# Designing a minibinder against UPF0235 protein D4R76_03440

A phenylalanine near the C-terminus of the target, UPF0235 protein D4R76_03440 from Methylococcaceae, lies amid a site of strands, loops and a short helix. The starting 81-residue minibinder covers it with side chains from its own first strand and third helix. Nothing here is measured in a lab: all structures and outcomes are computed.

Target sequence (possibly one domain of the protein): MIRPLDVLVFNIHVQPRASRDEVSGIHGGRIKIRITAPPVDGKANDHLTQFLASEFKVSKRQVVLISGETGRDKRFRIQDPLVIPMWLSDALRQGFIVASK

Starting binder: DNEIVLEFFDPGEADAGGESIEEIKERIEEIREQIKELKEILKNGDFSPFRRLLLILLIIFLKENEARLERKLRRKEAKHQ

Backbone model:
């Protein structure tokens, strides 16, 4: 029948009003992402969605904010990613666990 | 849904030299359990090519992390001898 979706979930710490979009490391167990968007939550969330979609080479609808709508600590779901960005590979090398849903 | 949920370690916090021998042992055991779990999933699942590749990569990186912690543990144990 229909194959289940392959889904990747991880946590992000957002730094808005940066000079450019970039992944800048790990902070507090979260991927730290700097974005140029202002700290208005709706704009920052849309900007992050577009950034992650580009990084994982998926469409925007495949990137879903699942928690942290109004804060800097956010949780995203990536549906059917096509690639593993280098910054994600780097984060995995530093240390991680696979958590239960 | 075949979700993979990742939680990362803060490298500054983990490498600050504050981890006890017992904390390192706990991390190693947790990694070993995760490797076992991922291998069982890989053995028994029907996956997209991407998900299969991701699971293999996760196992590889977990084994690398285990090896690093094992060396760290041996060094700390030698200091406390």
């Amino acid at each position: 029948m229909i194959r289940p979706l392959d889904v990747l979930v991880f946590n992000i710490h957002v730094q808005p009003r940066a000079s450019r979009d970039e992944v800048s490391g790990i902070h507090g167990g979260r991927i730290k992402i700097r974005i140029t968007a202002p700290p208005v939550d709706g704009k920052a969330n849309d900007h992050l969605t577009q950034f992650l979609a580009s990084e994982f080479k998926v469409s925007k609808r495949q990137v879903v904010l699942i928690s942290g709508e109004t804060g800097r600590d956010k949780r995203f779901r990536i549906q059917d990613p096509l690639v593993i960005p280098m910054w994600l590979s780097d984060a995995l090398r530093q240390g991680f666990i696979v958590a239960s849903k | 849904d075949n979700e993979i949920v990742l939680e990362f370690f803060d490298p500054g916090e983990a490498d600050a030299g504050g981890e006890s021998i017992e904390e390192i042992k706990e991390r190693i055991e947790e990694i070993r359990e995760q490797i076992k779990e991922l291998k069982e999933i890989l053995k028994n699942g029907d996956f997209s090519p991407f998900r299969r590749l991701l699971l293999i990569l996760l196992i590889i990186f977990l084994k690398e992390n285990e090896a690093r912690l094992e060396r760290k543990l041996r060094r700390k144990e030698a200091k406390h001898q």

Each variant is made from, and compared with, the best design so far, called the template. All mutations are in the binder.

## R51→M

Problem: How would you characterise the predicted impact of R51→M on the bound state?

Solution: It is greatly stabilised, and this variant becomes the template. Arginine and methionine both rest against target D6 from helix 3, so the positive charge appears dispensable. Elsewhere, binder D1 gains packing and a backbone hydrogen bond with target L5, plus a salt bridge to target R77. The local contacts do not explain so large a gain.

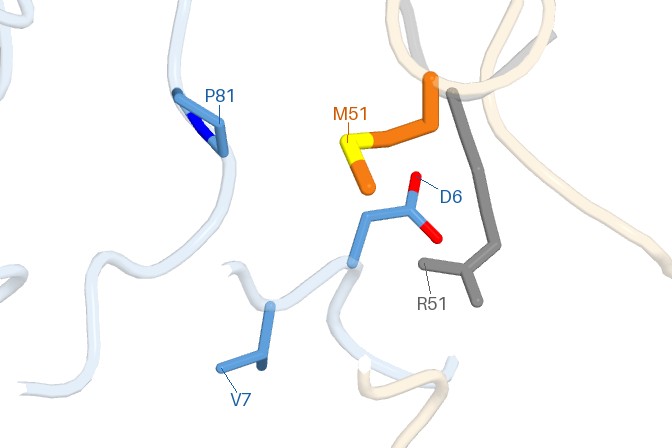
R51→M near target D6, V7 and P81, with the old side chain gray, the new one orange and target residues blue. Here and below, any dashes link polar atoms that lie close in one sampled model; only those that persist from model to model count as bonds in the text.

## L6→W and L58→I

Problem: Is binding predicted to get better or worse with L6→W and L58→I?

Solution: Much worse, most likely. Binder L6, in strand 1, packs against target L8, L92 and F96, while L58, in helix 3, shares the latter two. The variant has no reliable placement. Tryptophan's bulk or isoleucine's branching may spoil a close fit, but their effects cannot be separated.

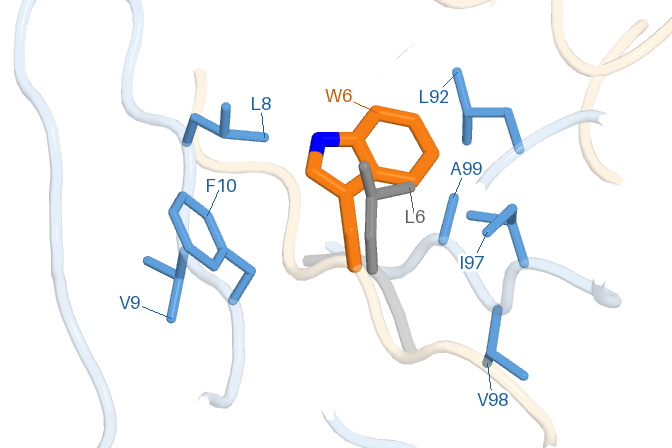
L6→W with target L8, L92 and neighbouring residues.

## Q34→Y and F61→D

Problem: Determine whether Q34→Y with F61→D retains, exceeds or falls short of the template's predicted binding.

Solution: It falls far short, with no dependable bound arrangement. Binder Q34, in helix 2, normally hydrogen-bonds to the backbone of target V98, and F61, in helix 3, covers target L92, R93 and F96. Putting a carboxylate on that largely oily surface is plausibly costly, though the tyrosine may contribute.

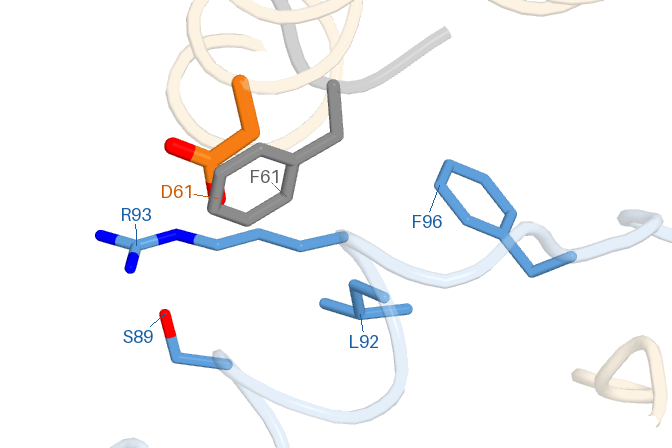
F61→D with target S89, L92, R93 and F96.

## I4→T and L62→R

Problem: Predicted gain, loss or no change from I4→T and L62→R?

Solution: A large loss. Binder I4 pairs with the backbone of target V7 and V9 and packs against target L8; threonine only grazes the target. In helix 3, position 62 trades packing on target F96 for a hydrogen bond to the target I97 backbone. The binder shifts, and its D1 loses its contacts. Either polar substitution could be responsible.

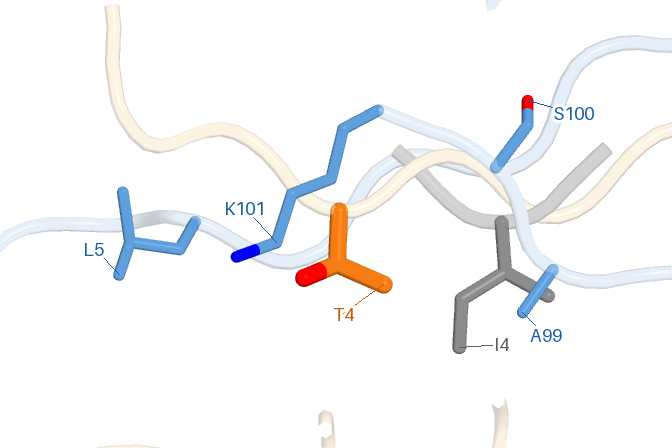
I4→T near target L5, A99, S100 and K101, with the old binder laid onto the new pose.

## N2→K

Problem: N2→K: keep or toss, going by predicted binding?

Solution: Toss; it worsens. Lysine preserves strand 1's backbone pairing with target L5 and V7 but loses asparagine's hydrogen bond to target D6. The short amide seems to suit that aspartate better than a long, flexible cation does.

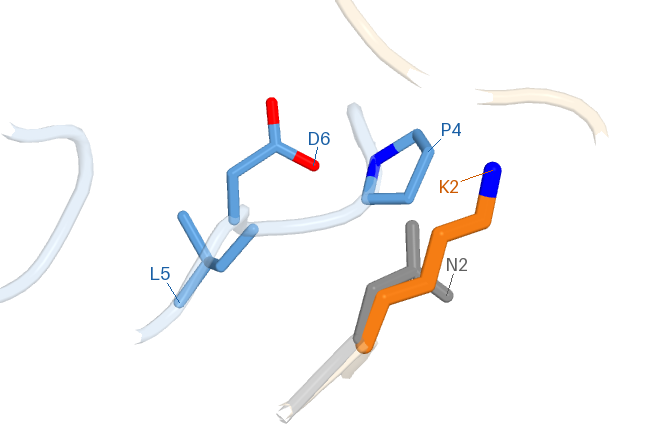
N2→K with target P4, L5 and D6.

## N2→F and I4→N

Problem: What do N2→F and I4→N do to the modelled bound state?

Solution: They destabilise it severely, leaving no credible pose. Phenylalanine cannot make binder N2's hydrogen bond to target D6, and asparagine is a polar substitute for I4 against target L8. Either mismatch might undo the strand pairing.

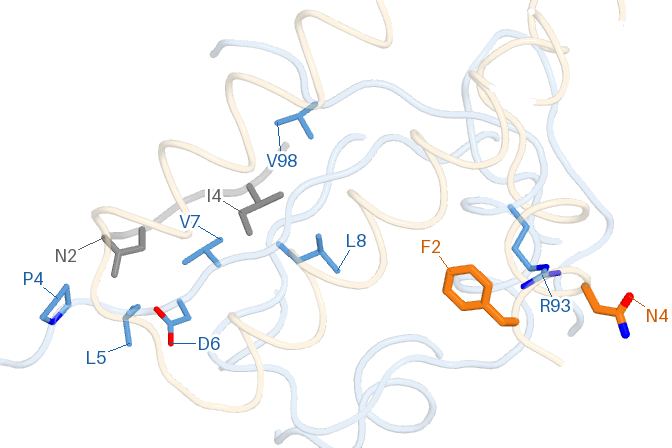
N2→F and I4→N near target D6, V7 and L8, with the variant laid onto the earlier design's pose.

## F61→V

Problem: Should we expect better or worse binding with F61→V?

Solution: Worse, most likely. Valine still touches target R93 and F96 but no longer reaches target L92, and binder R68 loses its hydrogen bond to the target R93 backbone. A small hydrophobic group apparently covers too little of this surface.

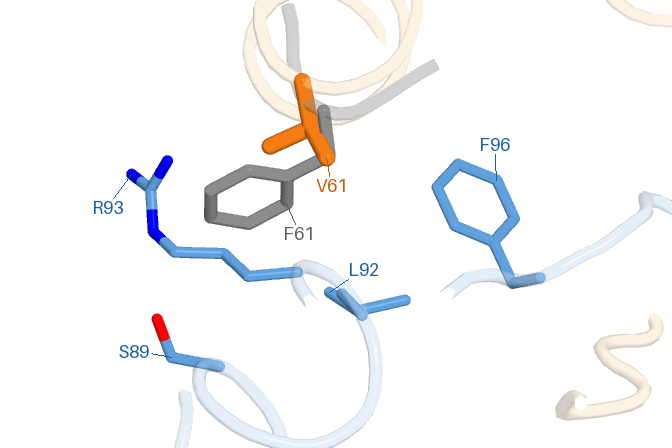
F61→V with target S89, L92, R93 and F96.

## D1→F

Problem: Does D1→F match, exceed or fall short of the template's predicted binding?

Solution: It falls short. At the binder's N-terminus, phenylalanine still packs against target L5 but gives up the hydrogen bond to its backbone and the salt bridge to target R77. Binder D10 gains a backbone contact while R68 loses one. An acid probably serves better beside the target's arginine.

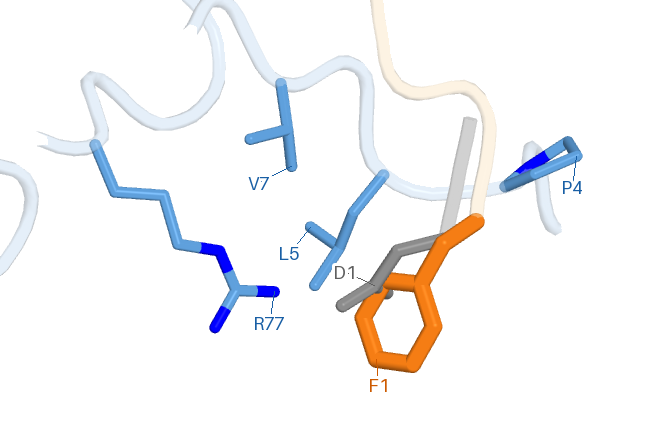
D1→F with target P4, L5, V7 and R77.

## D10→S

Problem: Gain, loss or no change in predicted binding from D10→S?

Solution: Essentially no change, so the template stays. Both loop residues merely brush target I26, H27 and G28, with serine also near target G29. Binder P11 loses its packing on target I26 at little apparent cost, suggesting a tolerant edge of the interface.

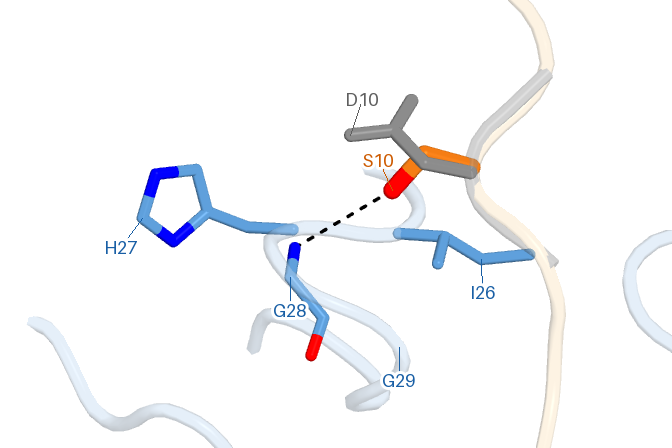
D10→S with target I26, H27, G28 and G29.

## L58→Y

Problem: Keep or toss L58→Y, on expected binding?

Solution: Toss; it worsens sharply, and the binder has no trustworthy placement. Leucine fits against target L92 and F96, where a longer ring with a polar tip may find no room.

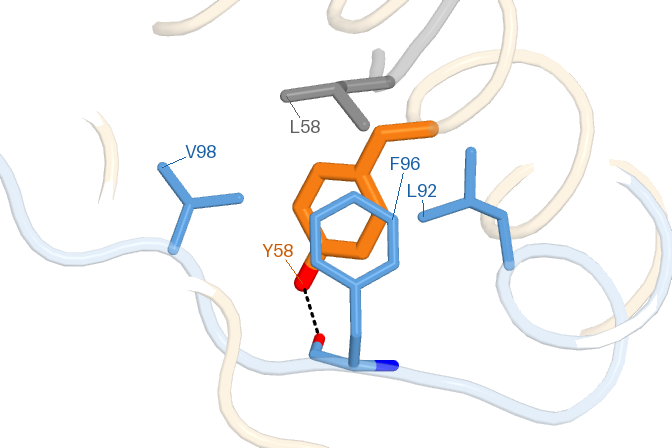
L58→Y with target L92, F96 and V98.

## Q34→S and F50→V

Problem: How is the bound state predicted to respond to Q34→S and F50→V?

Solution: It is stabilised, and both mutations join R51→M in the template. Serine keeps glutamine's packing and backbone hydrogen bond with target V98. In helix 3, F50 spans target P81 through I84, whereas valine touches only target L82. Binder L6 also loses contact with target L92. These reduced contacts do not explain the improvement, and neither mutation can be credited alone.

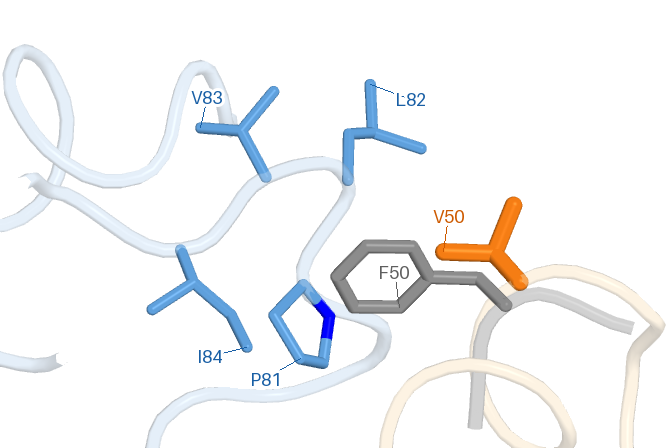
F50→V with target P81, L82, V83 and I84.

## L6→K

Problem: Does predicted binding get worse or better with L6→K?

Solution: Far worse, most likely; no convincing complex forms. Binder L6 sits against target L8 and F96 while pairing with the backbone of target V9. Lysine would bring a charge into this nonpolar junction, probably at a steep cost in lost hydration.

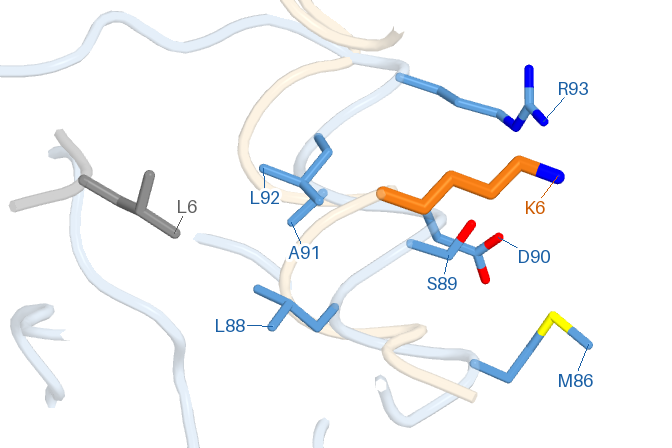
L6→K near target L88, A91 and L92, with the variant laid onto the earlier design's pose.

## E3→A and F8→M

Problem: Determine whether E3→A with F8→M retains, exceeds or falls short of the template's modelled binding.

Solution: It falls far short. Alanine removes binder E3's salt bridges to target R77 and K101. Further along strand 1, F8 fills a pocket of target I26, I31, L88, A91, L92 and F96; methionine keeps only I26 and F96 of these and touches target G29. Both losses could matter, and a new salt bridge from binder E7 to target R75 does not compensate.

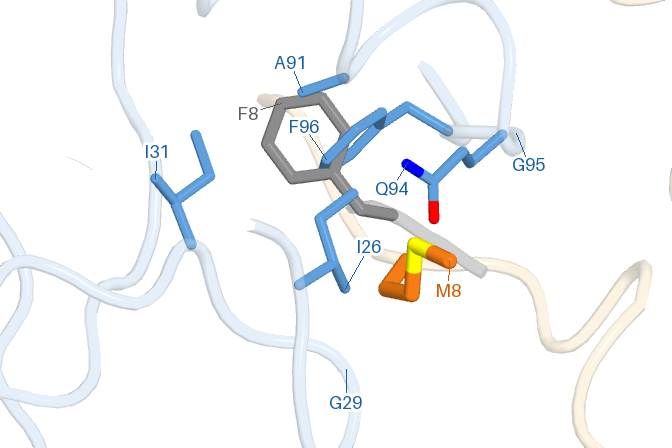
F8→M with target I26, I31, A91, F96 and neighbouring residues.

## F61→L

Problem: Is a gain, a loss or no change expected from F61→L?

Solution: A loss. Leucine reaches target L92 and R93 but misses target F96, and extra packing by binder L6, E7 and L54 does not make up for it. Together with the valine result, this suggests that the ring is needed to span both target L92 and F96.

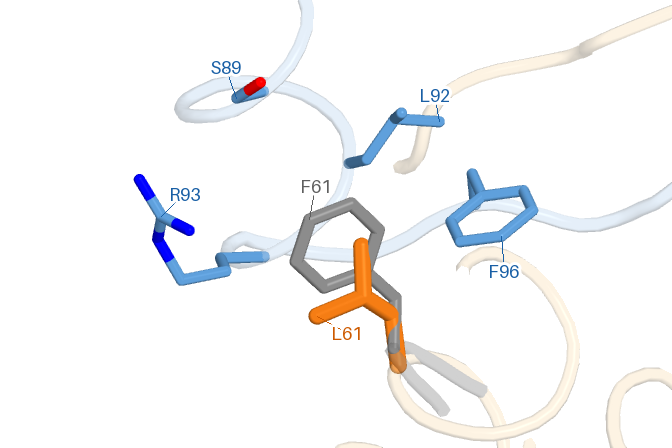
F61→L with target S89, L92, R93 and F96.

## V5→D

Problem: V5→D: keep or toss, judging by computed binding?

Solution: Toss; it worsens. Aspartate retains valine's contacts with target V9 and A99 and even adds a salt bridge to target R75. The contacts alone do not explain the loss, but aspartate favors strands less than valine does and is a poorer partner for nonpolar neighbours.

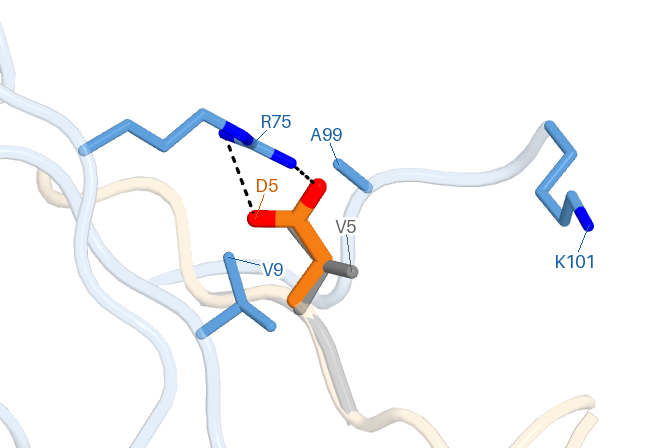
V5→D with target V9, R75, A99 and K101.

## I4→V and F8→Y

Problem: Characterise the predicted impact of I4→V and F8→Y on the bound state.

Solution: It is destabilised. Valine preserves isoleucine's strand pairing and its packing on target L8 and V98. Tyrosine loses target I31, L88, A91 and L92, touching target G29 and G95 instead, and binder D1 and E3 lose their salt bridges to target R77. The hydroxyl may be unwelcome in the pocket, though this variant does not isolate it.

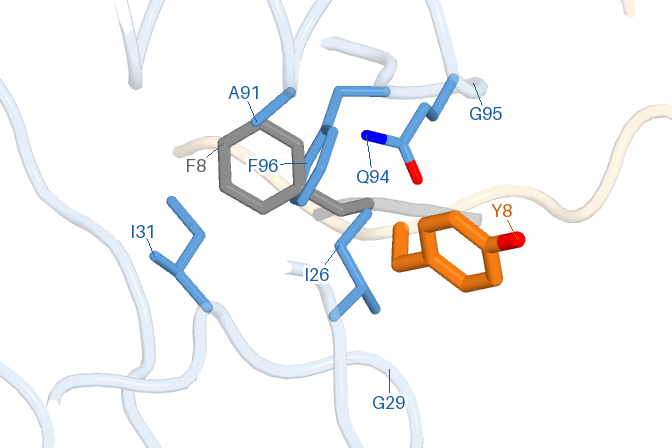
F8→Y with target I26, G29, I31, G95, F96 and neighbouring residues.

## F9→I and V50→P

Problem: Better or worse predicted binding with F9→I and V50→P?

Solution: Worse, most likely. In the loop after strand 1, isoleucine keeps the contacts with target G95 and F96 but loses target I97. Proline touches target L82 as valine does, yet may disturb helix 3. Nearby packing rearranges too, so the cause remains open.

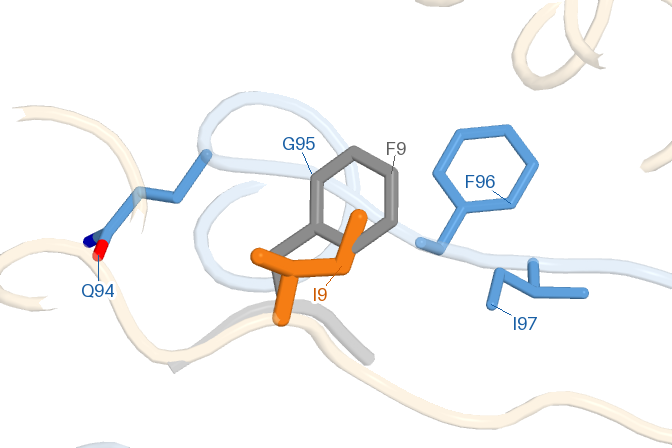
F9→I with target Q94, G95, F96 and I97.

## V5→A

Problem: Does V5→A retain, exceed or fall short of the template's expected binding?

Solution: It falls short. Alanine keeps the backbone hydrogen bond to target A99 but no longer packs against it, and binder I4 loses target L8. Like the aspartate result, this points to a preference for a branched, nonpolar strand residue.

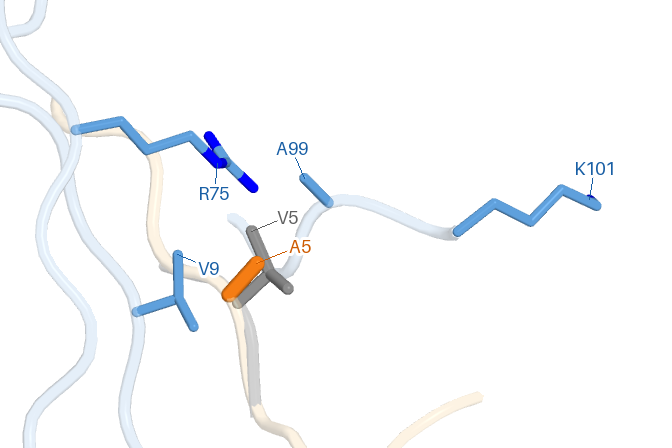
V5→A with target V9, R75, A99 and K101.

## What this target wants

The best design carries Q34→S, F50→V and R51→M. Its modelled interface is confident, and its predicted binding is far better than the starting binder's.

Final binder: DNEIVLEFFDPGEADAGGESIEEIKERIEEIRESIKELKEILKNGDFSPVMRLLLILLIIFLKENEARLERKLRRKEAKHQ

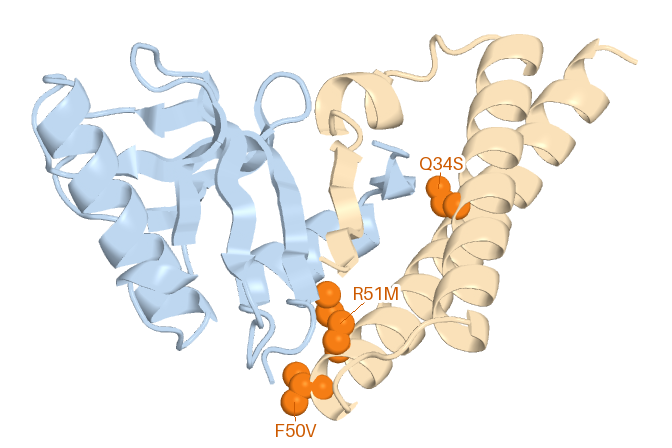
The final complex, with the target pale blue, the binder pale orange and the side chains that differ from the start as orange spheres.

The predictions favor a binder strand that pairs with target L5–V9 on one side and G95–A99 on the other. Along it, they favor nonpolar binder I4, V5 and L6, with F8 in the pocket beside target I31 and L88 and F9 against target I97. From helix 3, binder L58 and aromatic F61 cover target L92 and F96, with L62 alongside.

At the rim, the predictions favor acidic binder D1 and E3 near target R77, and N2 and uncharged M51 beside target D6. Smaller residues at binder positions 34 and 50 do well together, and position 10 tolerates serine. The changes to avoid are charges or oversized rings in the hydrophobic centre and smaller side chains at binder positions 5 and 61, even when they bring new contacts elsewhere.